# Side-chain changes in a minibinder against IscX

The target is the bacterial Fe-S assembly protein IscX.

Target sequence: MRELTWNNTDEIAWELADTYPDIDPLSLSFTRLREMVMALPDFSGTEEECSEGALESIQMVWCDEIR

Starting minibinder: SRERERLREEARAAVEKAVGVFRERGVELSEEEKRALLRLGERYIRTLPPEDAILAFKAALRAYYKKVVAEHDAAQAQ

Backbone model:
Amino acid sequence: MRELTWNNTDEIAWELADTYPDIDPLSLSFTRLREMVMALPDFSGTEEECSEGALESIQMVWCDEIR
Amino acid sequence: SRERERLREEARAAVEKAVGVFRERGVELSEEEKRALLRLGERYIRTLPPEDAILAFKAALRAYYKKVVAEHDAAQAQ
């Protein structure tokens, strides 16, 4: 089973793009974005490991996939 | 056309991005596989409206990635 952690920001963003094809990533607070990442079935990182840089990277890559 | 050439540049960038994501996962695409992805991108560009072609190709690359990673992980578990 594949595991995603906060280091896998490209893969996380790709999974979010597939899971939520109609959501604008820029409409989400970072609090909500973190919640969505941690809800992914393949995700195994901890909240304490989450950085703003990881969330920024996830958001940027997700935007790139849908624009 | 000039519009199609811009789309080809975008498709090449999308493939380069995907190659990097594969590599971080431990999968090295062959040159033949990379060329096949570029040919797929060209098919999307030639057959879909310009506003749809790259988004559809990017989604196809994500689907391809998921398939290859699943096959790779299954092989490693054997």
């Amino acid at each position: 089973m594949r595991e995603l952690t906060w280091n896998n920001t490209d893969e996380i963003a790709w999974e979010l793009a597939d899971t939520y094809p109609d959501i604008d990533p820029l409409s989400l607070s970072f609090t909500r974005l973190r919640e969505m990442v941690m809800a992914l079935p393949d995700f195994s990182g901890t909240e304490e490991e989450c950085s703003e840089g990881a969330l920024e990277s996830i958001q940027m890559v997700w935007c790139d996939e849908i624009r | 056309s000039r519009e199609r050439e811009r789309l080809r540049e975008e498709a090449r960038a999308a493939v380069e991005k995907a190659v990097g994501v594969f590599r971080e996962r431990g999968v090295e695409l062959s040159e033949e596989e990379k060329r096949a992805l570029l040919r797929l991108g060209e098919r999307y560009i030639r057959t879909l409206p310009p506003e749809d072609a790259i988004l559809a190709f990017k989604a196809a690359l994500r689907a391809y990635y998921k398939k290859v990673v699943a096959e790779h992980d299954a092989a490693q578990a054997q």

All structures and binding outcomes described here come from a structure prediction model, and none has been measured.

## Step 1: Y65F

Y65, on the binder's third helix, hydrogen-bonds to target E11 and lies against E11 and W14. The predicted effect of Y65F is positive, making this the running best. Phenylalanine gives up the hydrogen bond but keeps the packing, which suggests that the ring is what counts. The hydroxyl may cost more to strip of water than its bond repays.

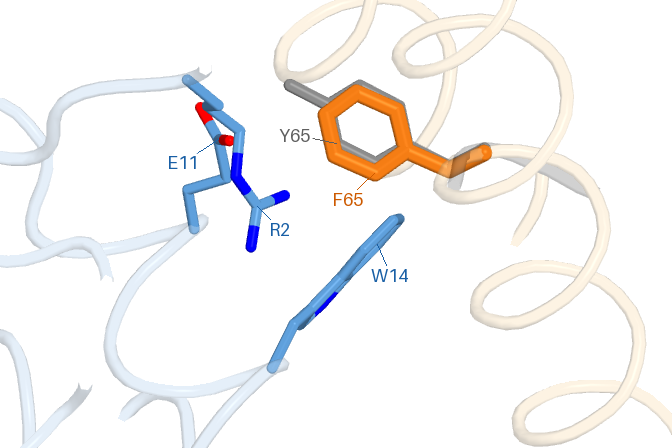
Y65F near target R2, E11 and W14, with the old side chain gray, the new one orange and target residues blue. In every panel, a dashed line is a polar contact in that particular model; a bond that most other predictions lack is treated as absent in the text.

## Step 2: R62K

Binder R62, also on helix 3, rests against target W14 and D18 and forms salt bridges with D18 and E65. R62K is strongly disfavored by the calculation, and the binder has no reliable placement. Positive charge alone is evidently insufficient. Arginine's flat guanidinium group can span carboxylates while lying against a ring, which lysine's amine probably cannot reproduce.

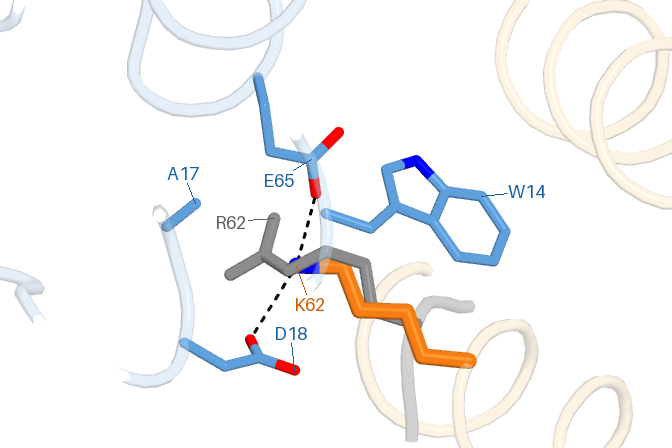
R62K with target W14, A17, D18 and E65.

## Step 3: K58Q

One turn earlier, binder K58 donates a hydrogen bond to the backbone of target D64 and packs against E65. With K58Q, the design is predicted to bind much more weakly, and its position becomes uncertain. Glutamine can donate hydrogen bonds too, but it is shorter and neutral, probably a poor match for this acidic end of a target helix.

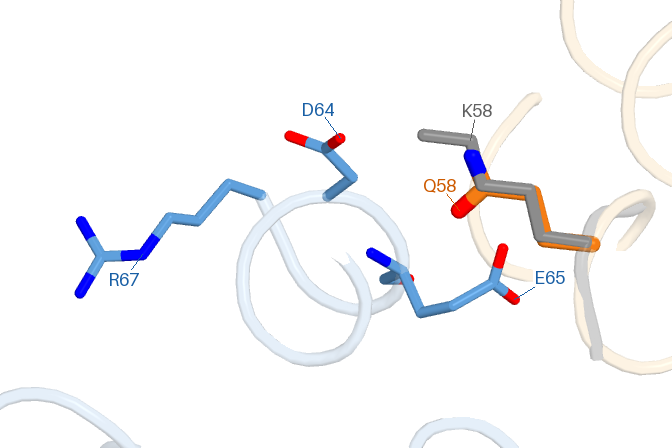
K58Q laid onto the earlier pose, with target D64, E65 and R67.

## Step 4: A18I/V21Y/R62M

On binder helix 1, A18 touches target W14, and V21 touches D10 and W14. R62 ties target D18 to E65. The predicted effect of A18I/V21Y/R62M is strongly negative, with no trustworthy model of the complex. Methionine cannot form salt bridges, and the larger helix 1 residues may crowd W14, but these contributions cannot be separated.

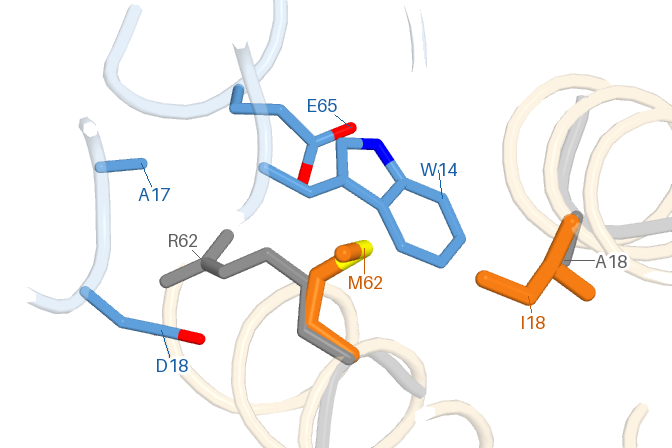
R62M and A18I laid onto the earlier pose, with target W14, A17, D18 and E65.

## Step 5: R25E/L55K/D73R

Binder R25 pairs with target E11 while lying against the like-charged R2. On helix 3, L55 packs against target I66 and R67, and D73 grazes R2. The combination is disfavored by the calculation. E25 now places a negative charge against E11, K55 retains I66 but loses R67, and R73 lies against R2. Turning a salt bridge into a repulsion is a plausible cause, though no change is isolated.

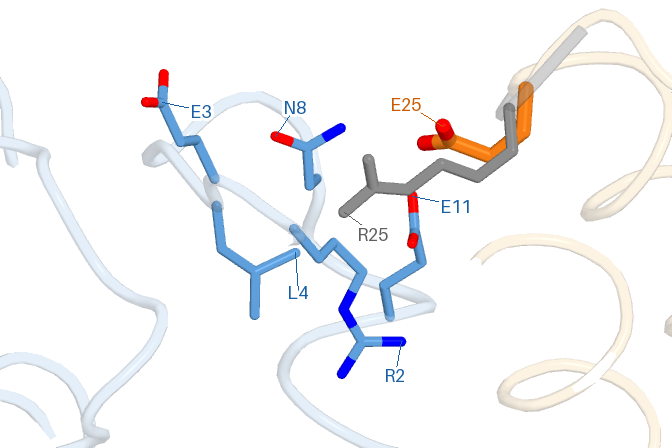
R25E with target R2, E3, L4, N8 and E11.

## Step 6: R25W

Here R25, with its bridge to target E11 and its close approach to R2, is changed alone. The R25W design is predicted to bind more weakly. Tryptophan still packs against R2 and removes the charge repulsion, but it loses the salt bridge. Both replacements at this position sacrifice that bridge, suggesting that it outweighs the awkward neighbor.

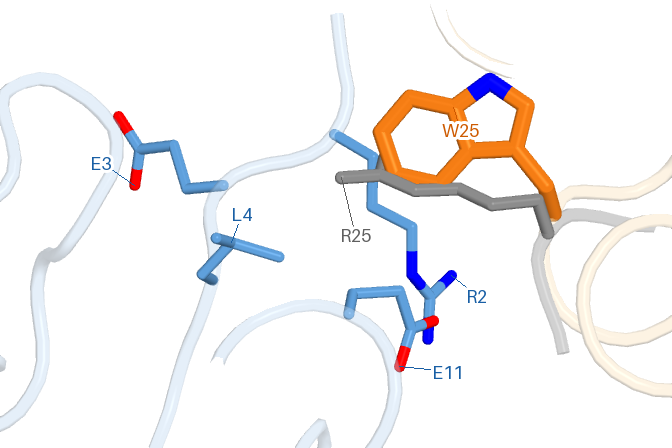
R25W with target R2, E3, L4 and E11.

## Step 7: V69Y

V69, on binder helix 3, sits against target R2. The predicted effect of V69Y is large and negative, leaving the binding mode unresolved. Tyrosine can stack with arginine in principle, but there may be too little room for it beside the target's N-terminus.

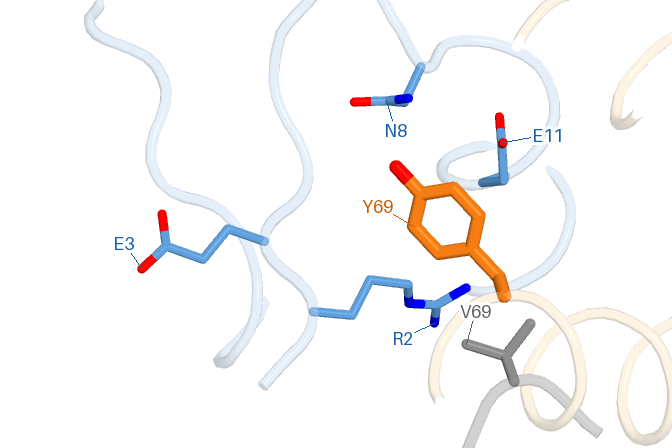
V69Y with target R2, E3, N8 and E11.

## Step 8: K17Y

K17, on binder helix 1, forms a salt bridge with target D10. K17Y is favored by the calculation and joins F65 in the running best. Tyrosine hydrogen-bonds to D10 and also packs against W14, while binder R25 gains a hydrogen bond to the backbone of target E3. Covering more of the tryptophan while keeping a polar link to D10 may explain the gain.

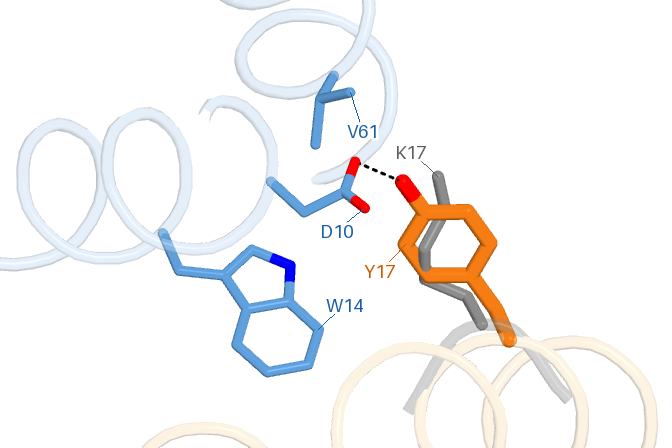
K17Y with target D10, W14 and V61.

## Step 9: V21L

Binder V21 nestles against target D10 and W14. V21L is predicted to bind far more weakly, and the model cannot settle on a placement. Leucine is also hydrophobic but reaches farther, so the likely problem is a snug site. That would also fit step 4, which included tyrosine here.

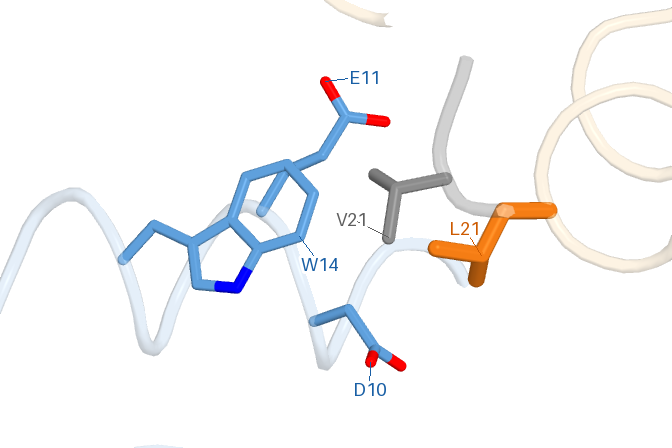
V21L with target D10, E11 and W14.

## Step 10: K58H

Binder K58 reaches past the side of target E65 to hydrogen-bond with the D64 backbone. The calculation strongly disfavors K58H and gives no dependable pose. Like glutamine, histidine is shorter than lysine and largely uncharged, again pointing to a need for reach, positive charge or both.

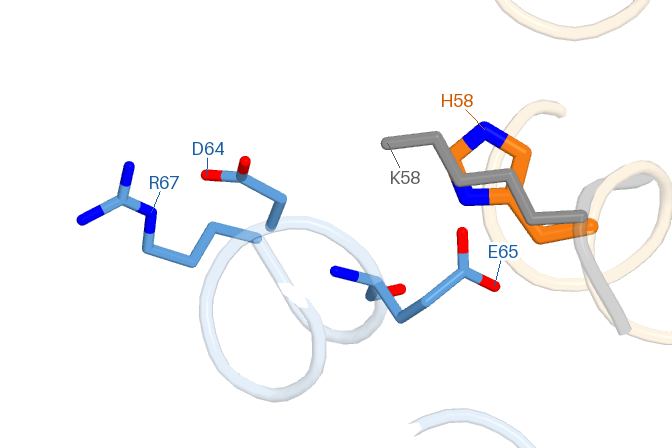
K58H laid onto the earlier pose, with target D64, E65 and R67.

## Step 11: R62T

Binder R62 covers part of target W14 and bridges D18 and E65. R62T has a strongly negative predicted effect, and the docking becomes unreliable. Threonine is probably too short to replace those interactions, and its branched side chain is also less suited to a helix.

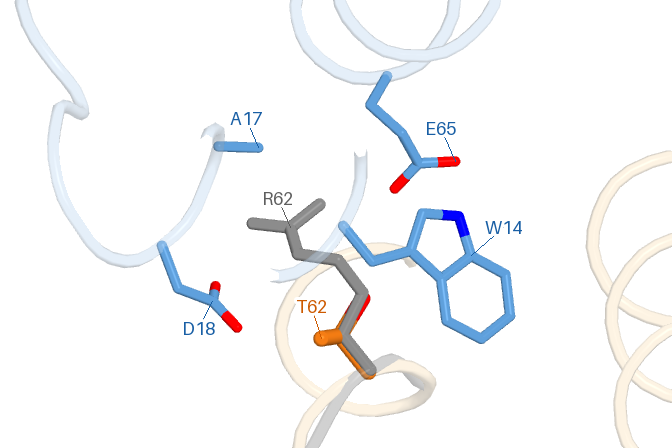
R62T laid onto the earlier pose, with target W14, A17, D18 and E65.

## Step 12: R62Q

R62Q alters the same binder arginine, between target W14, D18 and E65. This variant is predicted to bind much more weakly, without a well-defined complex. Glutamine offers a flat polar group without charge, whereas lysine offered charge without that shape. The site appears to need both.

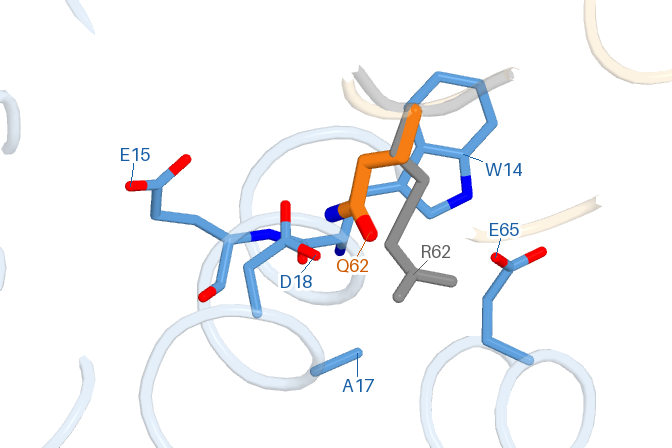
R62Q laid onto the earlier pose, with target W14, E15, A17, D18 and E65.

## Step 13: F65L

Binder F65 lies against target E11 and W14. F65L is heavily disfavored by the calculation. The binder adopts a different pose, in which leucine makes no consistent contact with the target. A broad aromatic face seems to hold the arrangement in a way that a smaller aliphatic group cannot.

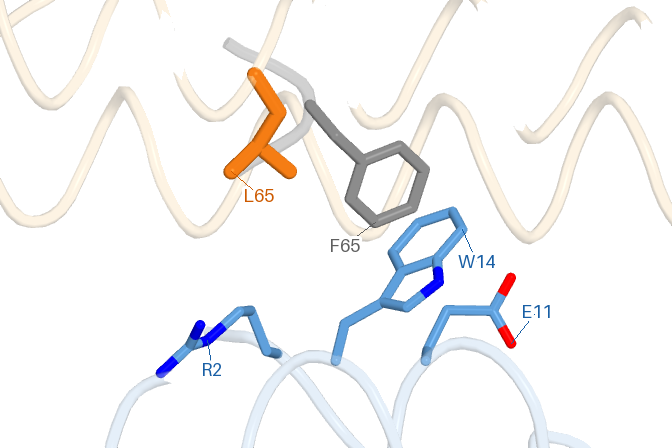
F65L with target R2, E11 and W14.

## Step 14: F65Y

F65Y restores the hydroxyl to the binder ring that packs against target E11 and W14, now with Y17 present. The predicted effect is strongly negative, and no convincing pose emerges. The direction agrees with step 1. However, the starting design did dock with Y65, and the contacts do not explain why the penalty is so large here.

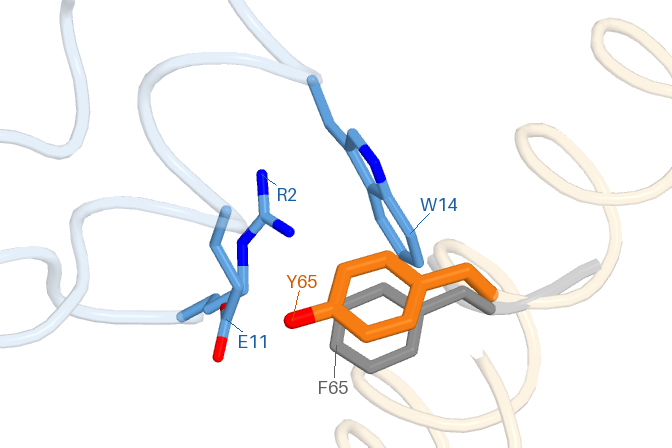
F65Y laid onto the earlier pose, with target R2, E11 and W14.

## Step 15: A14L/Y17K/D73R

Binder A14, on helix 1, has no lasting target contact. Y17 hydrogen-bonds to target D10 and packs against W14, while D73 brushes M1 and R2. The triple variant is predicted to bind more tightly and becomes the running best, retaining F65.

L14 still makes no persistent contact, and the restored K17 only skims target D10 and V61. R73 forms a salt bridge with target D42. Binder R23, E24 and R25 gain hydrogen bonds with target R2, while R25 loses its packing and charge repulsion with R2 and its bond to the E3 backbone. The new bridge and the rearranged N-terminal contacts could account for the gain, but no single change can be credited. D73R was also part of the disfavored step 5, where it did not form this bridge.

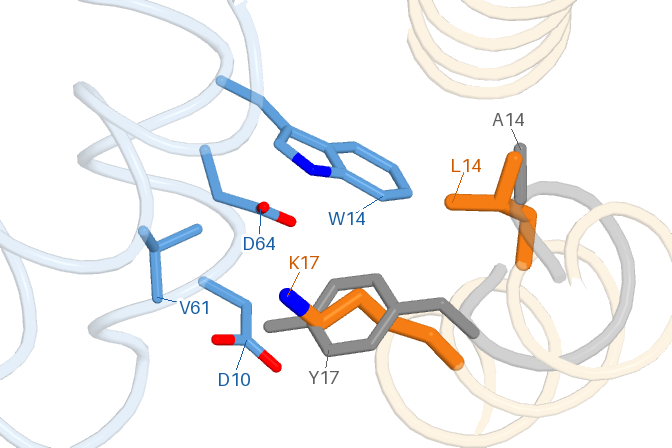
Y17K and A14L with target D10, W14, V61 and D64.

## Step 16: G26R/R62L/R73Q

G26, in the binder loop after helix 1, makes glancing contact with target R2. R62 packs against target W14 and bridges D18 and E65, and R73 pairs with D42. The calculation strongly disfavors this combination and cannot place the binder with confidence. Losing R62 could be enough, given the single changes there, although removing the D42 bridge or a flexible loop glycine may also contribute.

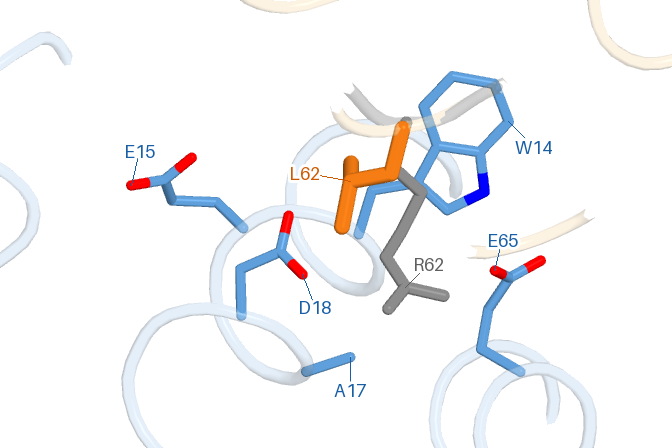
R62L laid onto the earlier pose, with target W14, E15, A17, D18 and E65.

## The best design

The best design comes from step 15 and differs from the start by A14L/Y65F/D73R. It is strongly favored over the start by the calculation, and its interface is modelled with confidence.

Final sequence: SRERERLREEARALVEKAVGVFRERGVELSEEEKRALLRLGERYIRTLPPEDAILAFKAALRAYFKKVVAEHRAAQAQ

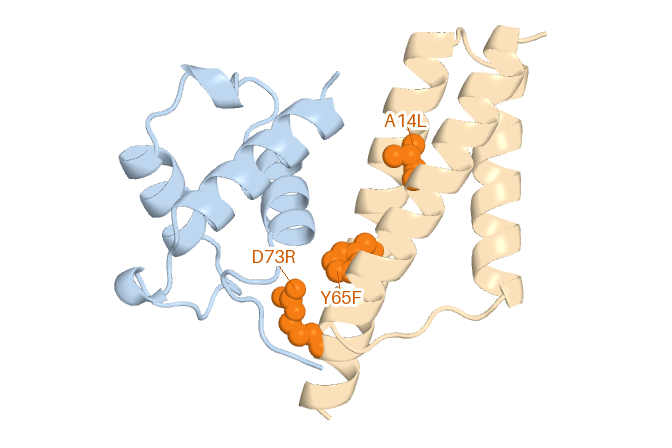
The final complex, with the target pale blue, the binder pale orange and side chains that differ from the start as orange spheres.

## What IscX wants from a binder

The predictions favor close packing around target W14, surrounded by positive side chains that meet the target's acidic residues. At the center, the binder needs a compact valine at 21, phenylalanine at 65, and arginine at 62 to pack against W14 while bridging D18 and E65.

Around this center, the models favor lysine at binder position 58 for the backbone of target D64 and R67, and arginine at 25 for E11. Binder L55 against I66 and R67, K66 with D18, and R73 with D42 are also present, though none was tested alone. Binder residues 23 to 25 hydrogen-bond with target R2, and V69 and H72 rest against M1. Position 17 is more adaptable, with tyrosine or lysine each appearing in a favored design.

The predictions argue against enlarging binder V21 or V69, removing the ring or adding a hydroxyl at 65, and giving up the positive charge at 25 or 58. The most consistent warning concerns R62, where every replacement tried, even lysine, is strongly disfavored.